Mutating a minibinder against a Planctomycetaceae protein

The target was a Planctomycetaceae protein annotated as "signal peptide prediction".

Target sequence: MIIQILKWIWVSPWSLVGLVIGLISCSTGGSGRRVDHTLEFQGGLACWLLERTPIGAIAITVGHVILARNQAALDFTRNHERVHVKQYEKWGPLFVPAYFLLSGIVWMRGGKAYRDNPFEVEAFAIDDPHNHRPIV

Starting binder sequence: QSFFEDMREEMKEDMLYMLEYLKELAKQNGHKNYEKIEKLVEIAKKSHPPDAYGYFDQIAKLVEAN

A model of the two together, with the target as the first chain:
């Protein structure tokens, strides 16, 4: 209990932002749930904001909060995005600046800004959505 | 190409992989709207990222409505 509160405080600018967006999502046609020490929200404001990001993601992690366009996107990406929660807990408020700095460096070196970002390489190593296969 | 355009194309690739997964699931379950889902997935593959995400939202809604 106390350790998780300290982690939320450590990541707090992002976890608080994620929480506010998620709560508004519930008021605007979306829904939310708690999974362990993370919160998950889909639809509503979360969908509206994701539509308008310059990157075009179907789900994102904001601190301890996972935001997705719809429930299918949330379910599909959950394990991948939970890796980012752990990365937030390690890096604290500096995770977002570090993420974009590394993506920028990779991109300037001719690599793939998303797929070759070390944070994304770690997340894909744990749960790559391309390994999700329906039973034939 | 700009940094953001390149990232959007990468993110589209991941979205398309999820759409193929949803399409195959709908086929296996005998979804009443499978043919519409299949057509929308093919259109999304050919669309630029902003439009592709609109098709993604439509397809997810159809899959849920079975």

All structures and binding effects described here were predicted by computation, and none was measured.

Variant 1. F3S with D57N was predicted to diminish binding relative to the starting design, which remained the reference. In the binder's first helix, F3 had rested against target S103, W107 and A113. In its third helix, D57 had formed a salt bridge with target R69, close to the like-charged target E51. The variant could not be placed reliably, and losing either the ring or the charge may have mattered.

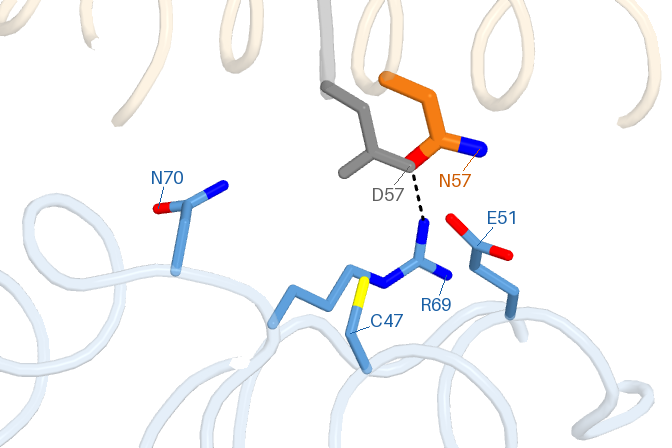
D57N near target E51 and R69, with the old side chain gray, the new one orange and target residues blue. Throughout, dashed lines are the polar contacts of just the one model drawn; some don't hold up in repeat predictions, and the text doesn't count them.

Variant 2. The first-helix mutations M7V and E10Y were predicted to be deleterious. Binder M7 had touched target I55, A113 and Y114, while binder E10 had hydrogen-bonded to the target backbone at A113, Y114 and R115. No dependable binding mode emerged. Valine has less reach than methionine, and tyrosine probably could not reproduce the carboxylate's hydrogen bonds.

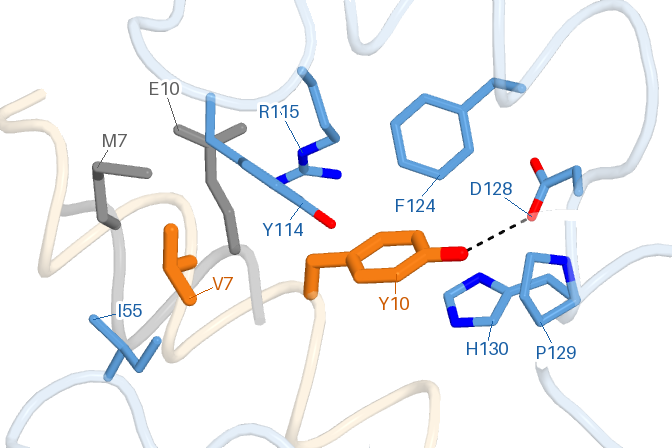
E10Y and M7V beside target I55, Y114 and R115.

Variant 3. F3Y was predicted to be neutral and was not kept. The ring still lay against target S103, W107 and A113 and added a hydrogen bond to S103, while binder Y17 lost one to the backbone of target H130. The site apparently accepted either aromatic residue.

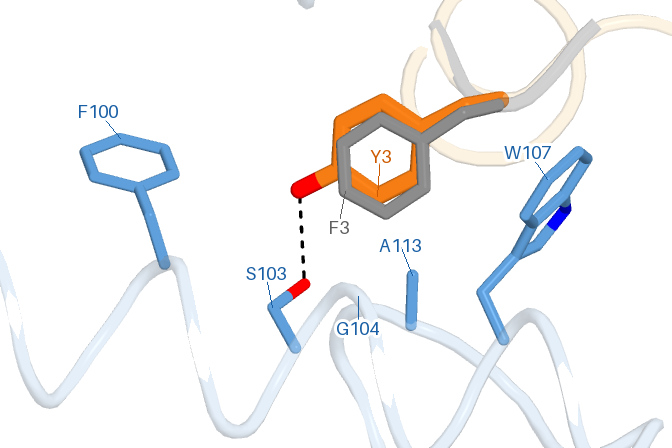
F3Y among target S103, W107 and A113.

Variant 4. Together, M11W, M18I, Y21E and D57Y were predicted to destabilize the complex greatly. Binder M11 had contacted target A57 and Y114, and binder M18 and Y21 had both met target F76, with Y21 extending to the target's H132–P134 loop. D57Y also removed the charge that had paired with target R69. With the variant's position uncertain, no single mutation could be blamed.

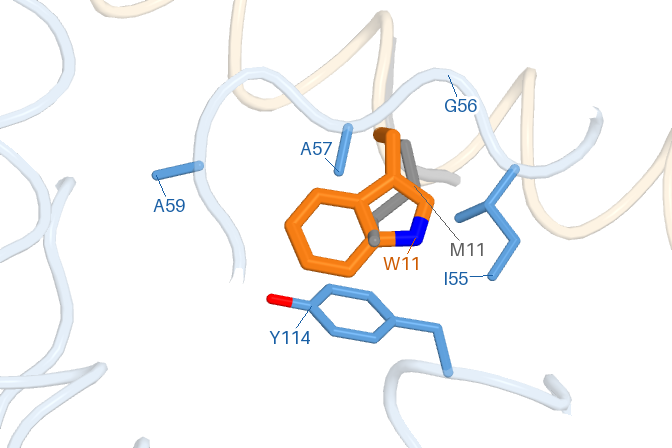
M11W near target G56, A57 and Y114.

Variant 5. M18A, in the first helix, was predicted to boost binding and gave the new reference. Methionine had touched target A72, A73 and F76, whereas alanine reached only F76. Binder D57 gained a hydrogen bond to target N70, although binder Y17 and F56 lost some contacts. The smaller side chain may have let the helices settle more comfortably against the target.

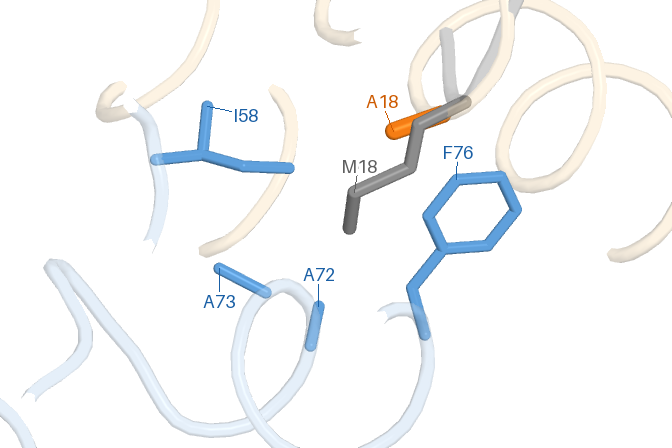
M18A facing target A72, A73 and F76.

Variant 6. E10I with D14N was predicted to be strongly deleterious. Binder E10 had bonded to the backbone of the target's A113–R115 loop. One turn along, binder D14 had hydrogen-bonded to target Y114 and H130 and formed a salt bridge with R115. No trustworthy arrangement was found, but the result suggested that this polar patch needed at least one of the carboxylates.

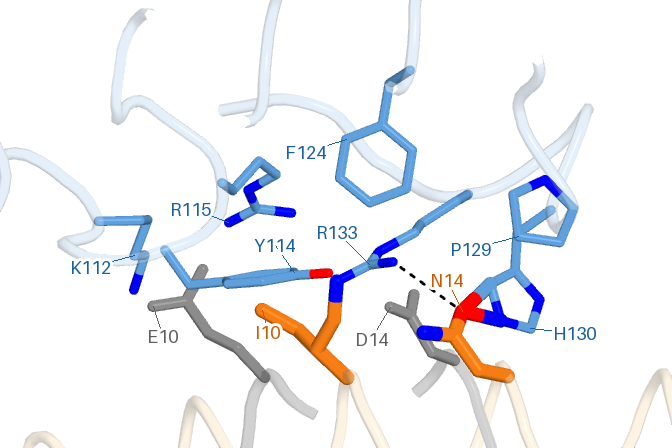
D14N and E10I with target Y114, R115 and H130.

Variant 7. R8Q and Q28L, toward opposite ends of the first helix, were predicted to be beneficial, and both joined the reference. Glutamine preserved arginine's hydrogen bond to the backbone of target P54 and its packing with P54 and I55. Binder Q28 had only grazed the target's tail, whereas leucine lay against P134 and V136 there. Added hydrophobic contact was a plausible cause, although the mutations were not separated.

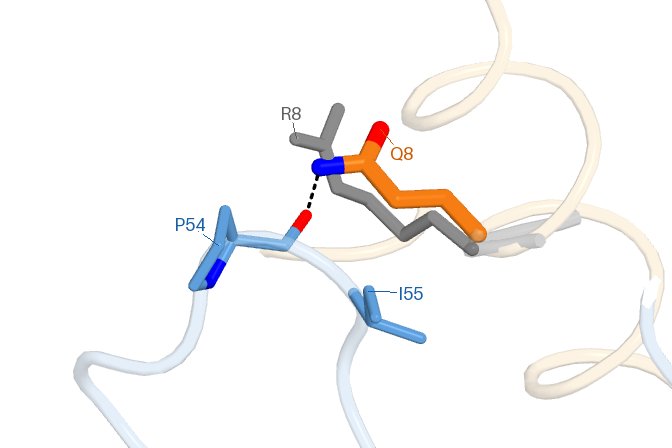
R8Q next to target P54 and I55.

Variant 8. N29I with Y53I was predicted to diminish binding. Binder I29 made fuller contact with target V136. In the third helix, however, binder Y53 had covered target G56, A57, I58 and R69, and isoleucine retained only G56 and R69. Losing the broad ring may have outweighed the gain at the tail.

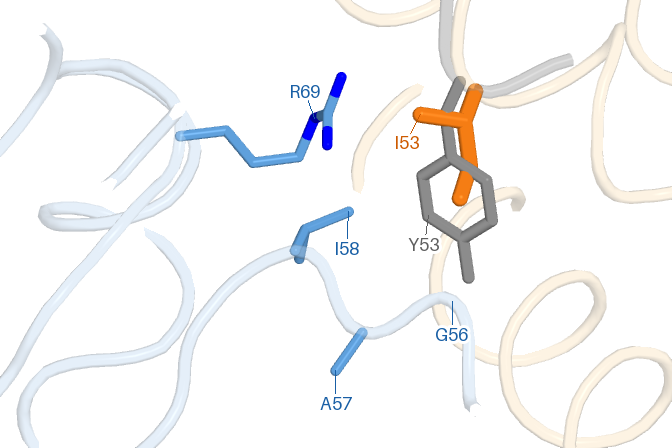
Y53I beside target G56, A57, I58 and R69.

Variant 9. Y21V was predicted to destabilize the complex severely. Tyrosine had spanned target F76, H132, R133 and P134, but valine reached only P134. Binder E24 and L28 also lost contact with that proline, and a salt bridge gained between binder D14 and target R115 did not compensate. A short, branched side chain seemed unable to bridge the target's helix and tail as the ring had.

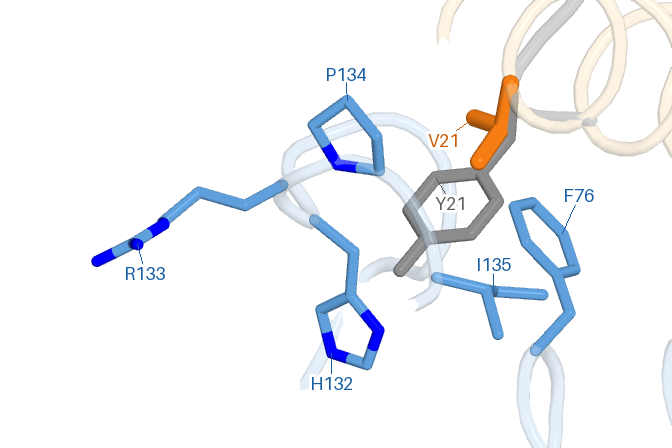
Y21V among target F76, H132, R133 and P134.

Variant 10. F4M, Y17A, L25E and D51E were jointly predicted to stabilize the complex, and all were carried forward. Binder M4 still touched target P54 and I55, binder E25 still touched target P134, and position 51 made no lasting contact in either form. Binder A17 met target F76 as well as H130. Binder D14 gained a salt bridge with target R115, and binder F56 gained contact with target R69. Less bulk at position 17 may have improved the fit, but its contribution was not isolated.

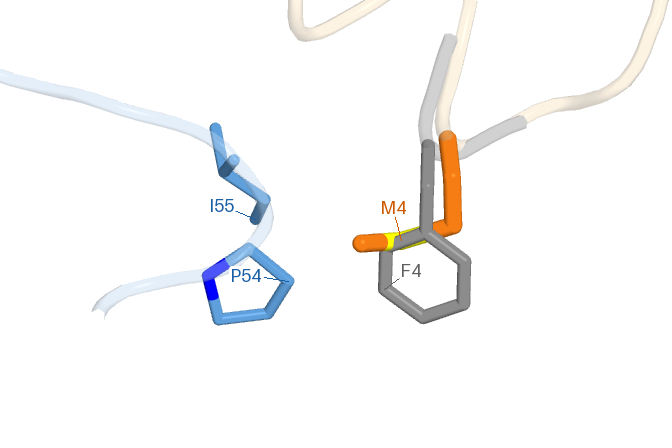
F4M alongside target P54 and I55.

Variant 11. E64G, late in the third helix, was predicted to be neutral, so the reference stood. Neither residue engaged the target consistently, which probably explained the tolerance.

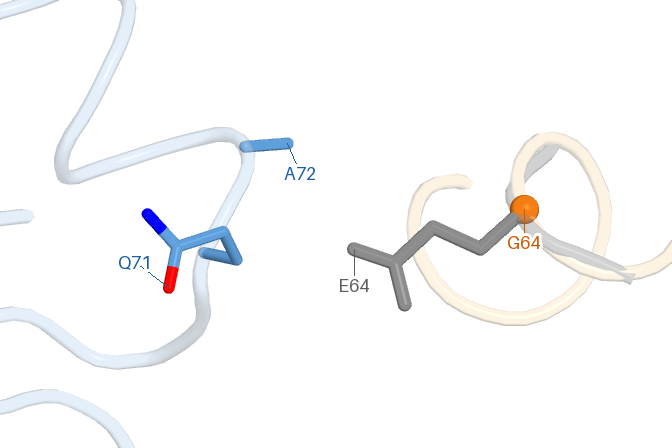
E64G with target Q71 and A72.

Variant 12. A17L was predicted to leave binding about the same and was not adopted. Leucine kept the contacts with target F76 and H130 and added P129. Meanwhile, binder D14 lost its hydrogen bond to target H130, and binder F56 lost contact with target R69. The gains and losses may have cancelled.

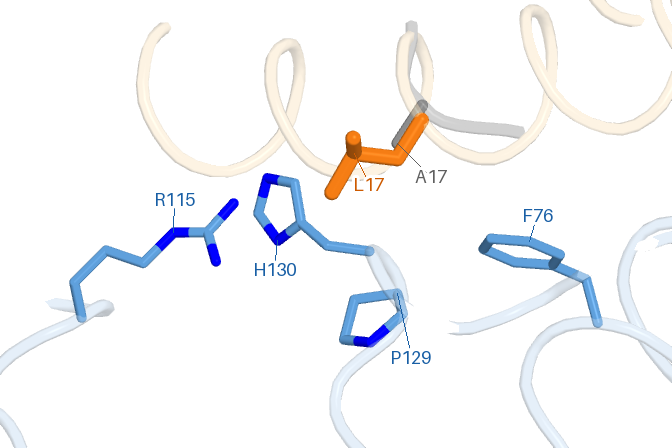
A17L near target F76, P129 and H130.

Variant 13. The combination of D14N, Y21A, L22K and D57E was predicted to diminish binding sharply. Binder N14 hydrogen-bonded to target R115, but lacked aspartate's salt bridge and its bonds to target Y114 and H130. Binder A21 made no persistent contact, and K22 lost leucine's packing against target A72. Binder E57 bonded to target N70 instead of pairing with R69. Given variant 9, removing the ring at position 21 was probably part of the cost.

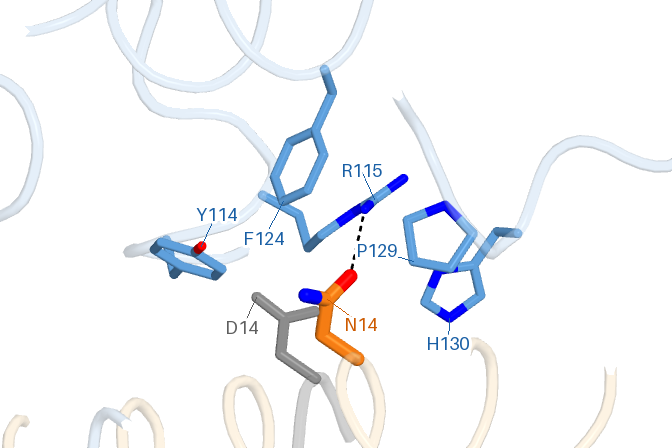
D14N among target Y114, R115, F124 and H130.

Variant 14. D57N alone was predicted to be deleterious. Asparagine replaced the like-charge approach to target E51 with a hydrogen bond, but gave up the salt bridge to target R69. That ion pair appeared to be worth more than relief from the repulsion, consistent with variant 1.

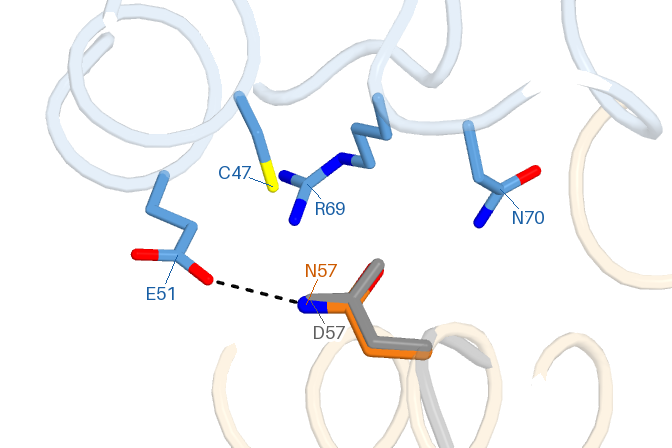
D57N with target E51, R69 and N70.

Variant 15. F3D and E10K were predicted to be highly deleterious. F3D put a charge where a ring had met target W107. E10K put a hydrogen-bond donor where a carboxylate had accepted bonds from the target's A113–R115 backbone. Both looked chemically mismatched, although the new contacts could not be modelled with confidence.

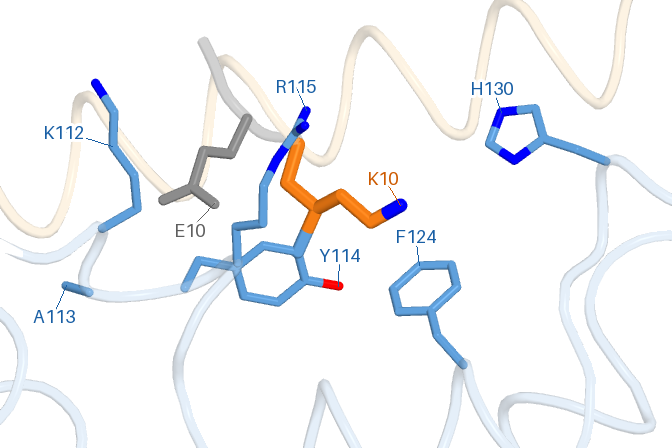
E10K beside target K112, A113, Y114 and R115.

Variant 16. S2F, F3Y, M11S and Y21L were predicted to destabilize the complex greatly. Binder S2 had only brushed target W107, while binder M11 had lain against target G56, A57 and Y114. The variant had no reliable placement. Because F3Y alone had been neutral, the other mutations were likelier causes, particularly the loss of the ring spanning target F76 and P134.

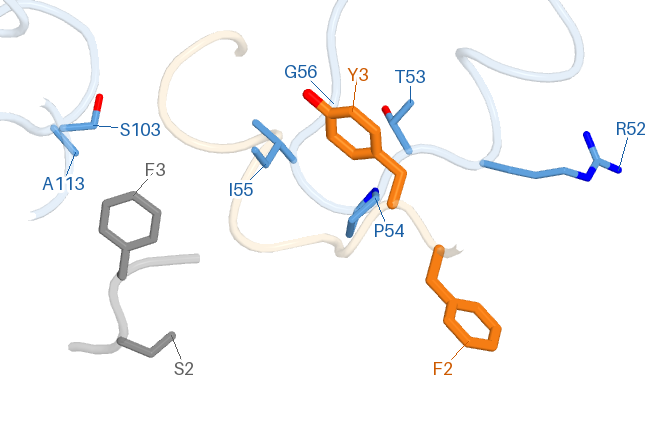
F3Y and S2F, with the variant overlaid on the reference's pose, near target P54, I55, S103 and A113.

Variant 17. A18M, E25L, Y53G and A60S were predicted to diminish binding by a large margin. Binder M18 reached target I58, F76 and P129, binder L25 scarcely met target P134, and binder S60 hydrogen-bonded to target N70. Glycine at position 53 made a backbone hydrogen bond to target R69 but supplied none of tyrosine's packing. Binder D14 also lost its bond to target Y114. Restored bulk at position 18 and the missing ring at 53 were plausible causes, in line with variants 5 and 8.

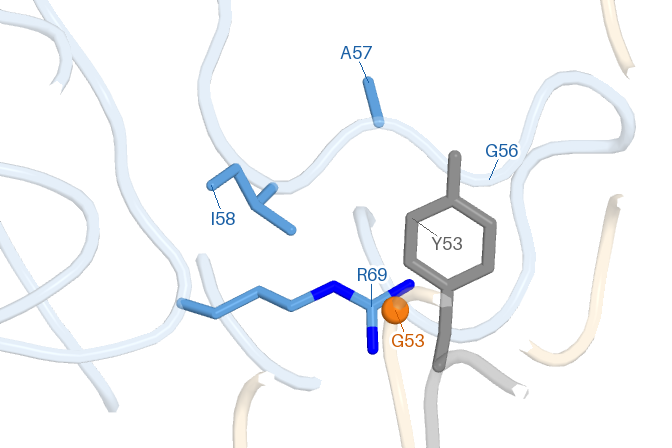
Y53G near target G56, A57, I58 and R69.

Variant 18. L28M was predicted to be neutral and was not retained. Methionine touched target I135 in addition to P134 and V136, suggesting that either hydrophobic side chain covered the tail adequately.

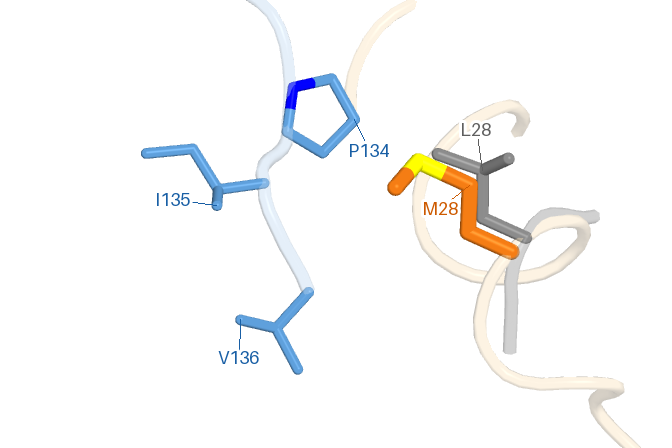
L28M against target P134, I135 and V136.

The best design overall was variant 10, which carried F4M, R8Q, Y17A, M18A, L25E, Q28L and D51E and was predicted to bind far better than the starting design.

Final binder sequence: QSFMEDMQEEMKEDMLAALEYLKEEAKLNGHKNYEKIEKLVEIAKKSHPPEAYGYFDQIAKLVEAN

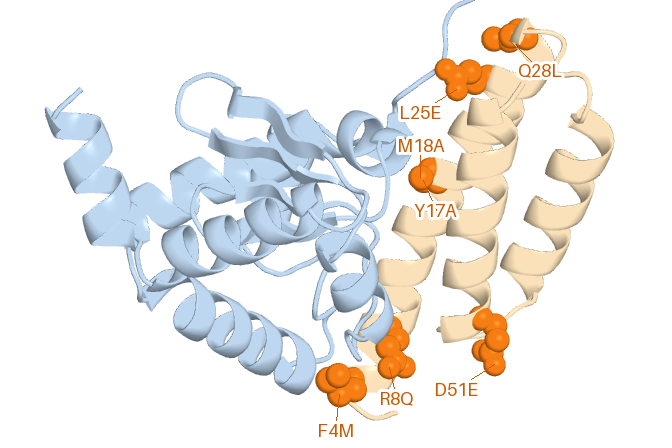
The final complex, with the target pale blue, the binder pale orange and side chains that differ from the start as orange spheres.

The predictions favored a first helix that combined aromatic packing with acidic side chains. Single mutations gave the clearest support for tyrosine at binder position 21, spanning target F76 and the H132–P134 loop, and for alanine over methionine at position 18. Combined mutations suggested keeping binder E10 and D14 beside target Y114 and R115, along with the methionines at positions 7 and 11. Position 3 accepted phenylalanine or tyrosine, position 17 alanine or leucine, and position 28 leucine or methionine.

In the third helix, the predictions favored aspartate at position 57 to pair with target R69 and, less certainly, tyrosine at position 53 over target G56–I58. They disfavored variants that stripped the rings from binder positions 3, 21 or 53, or removed the negative charge at 10, 14 or 57. Extra contacts at positions 3, 17 and 28 brought no predicted gain on their own.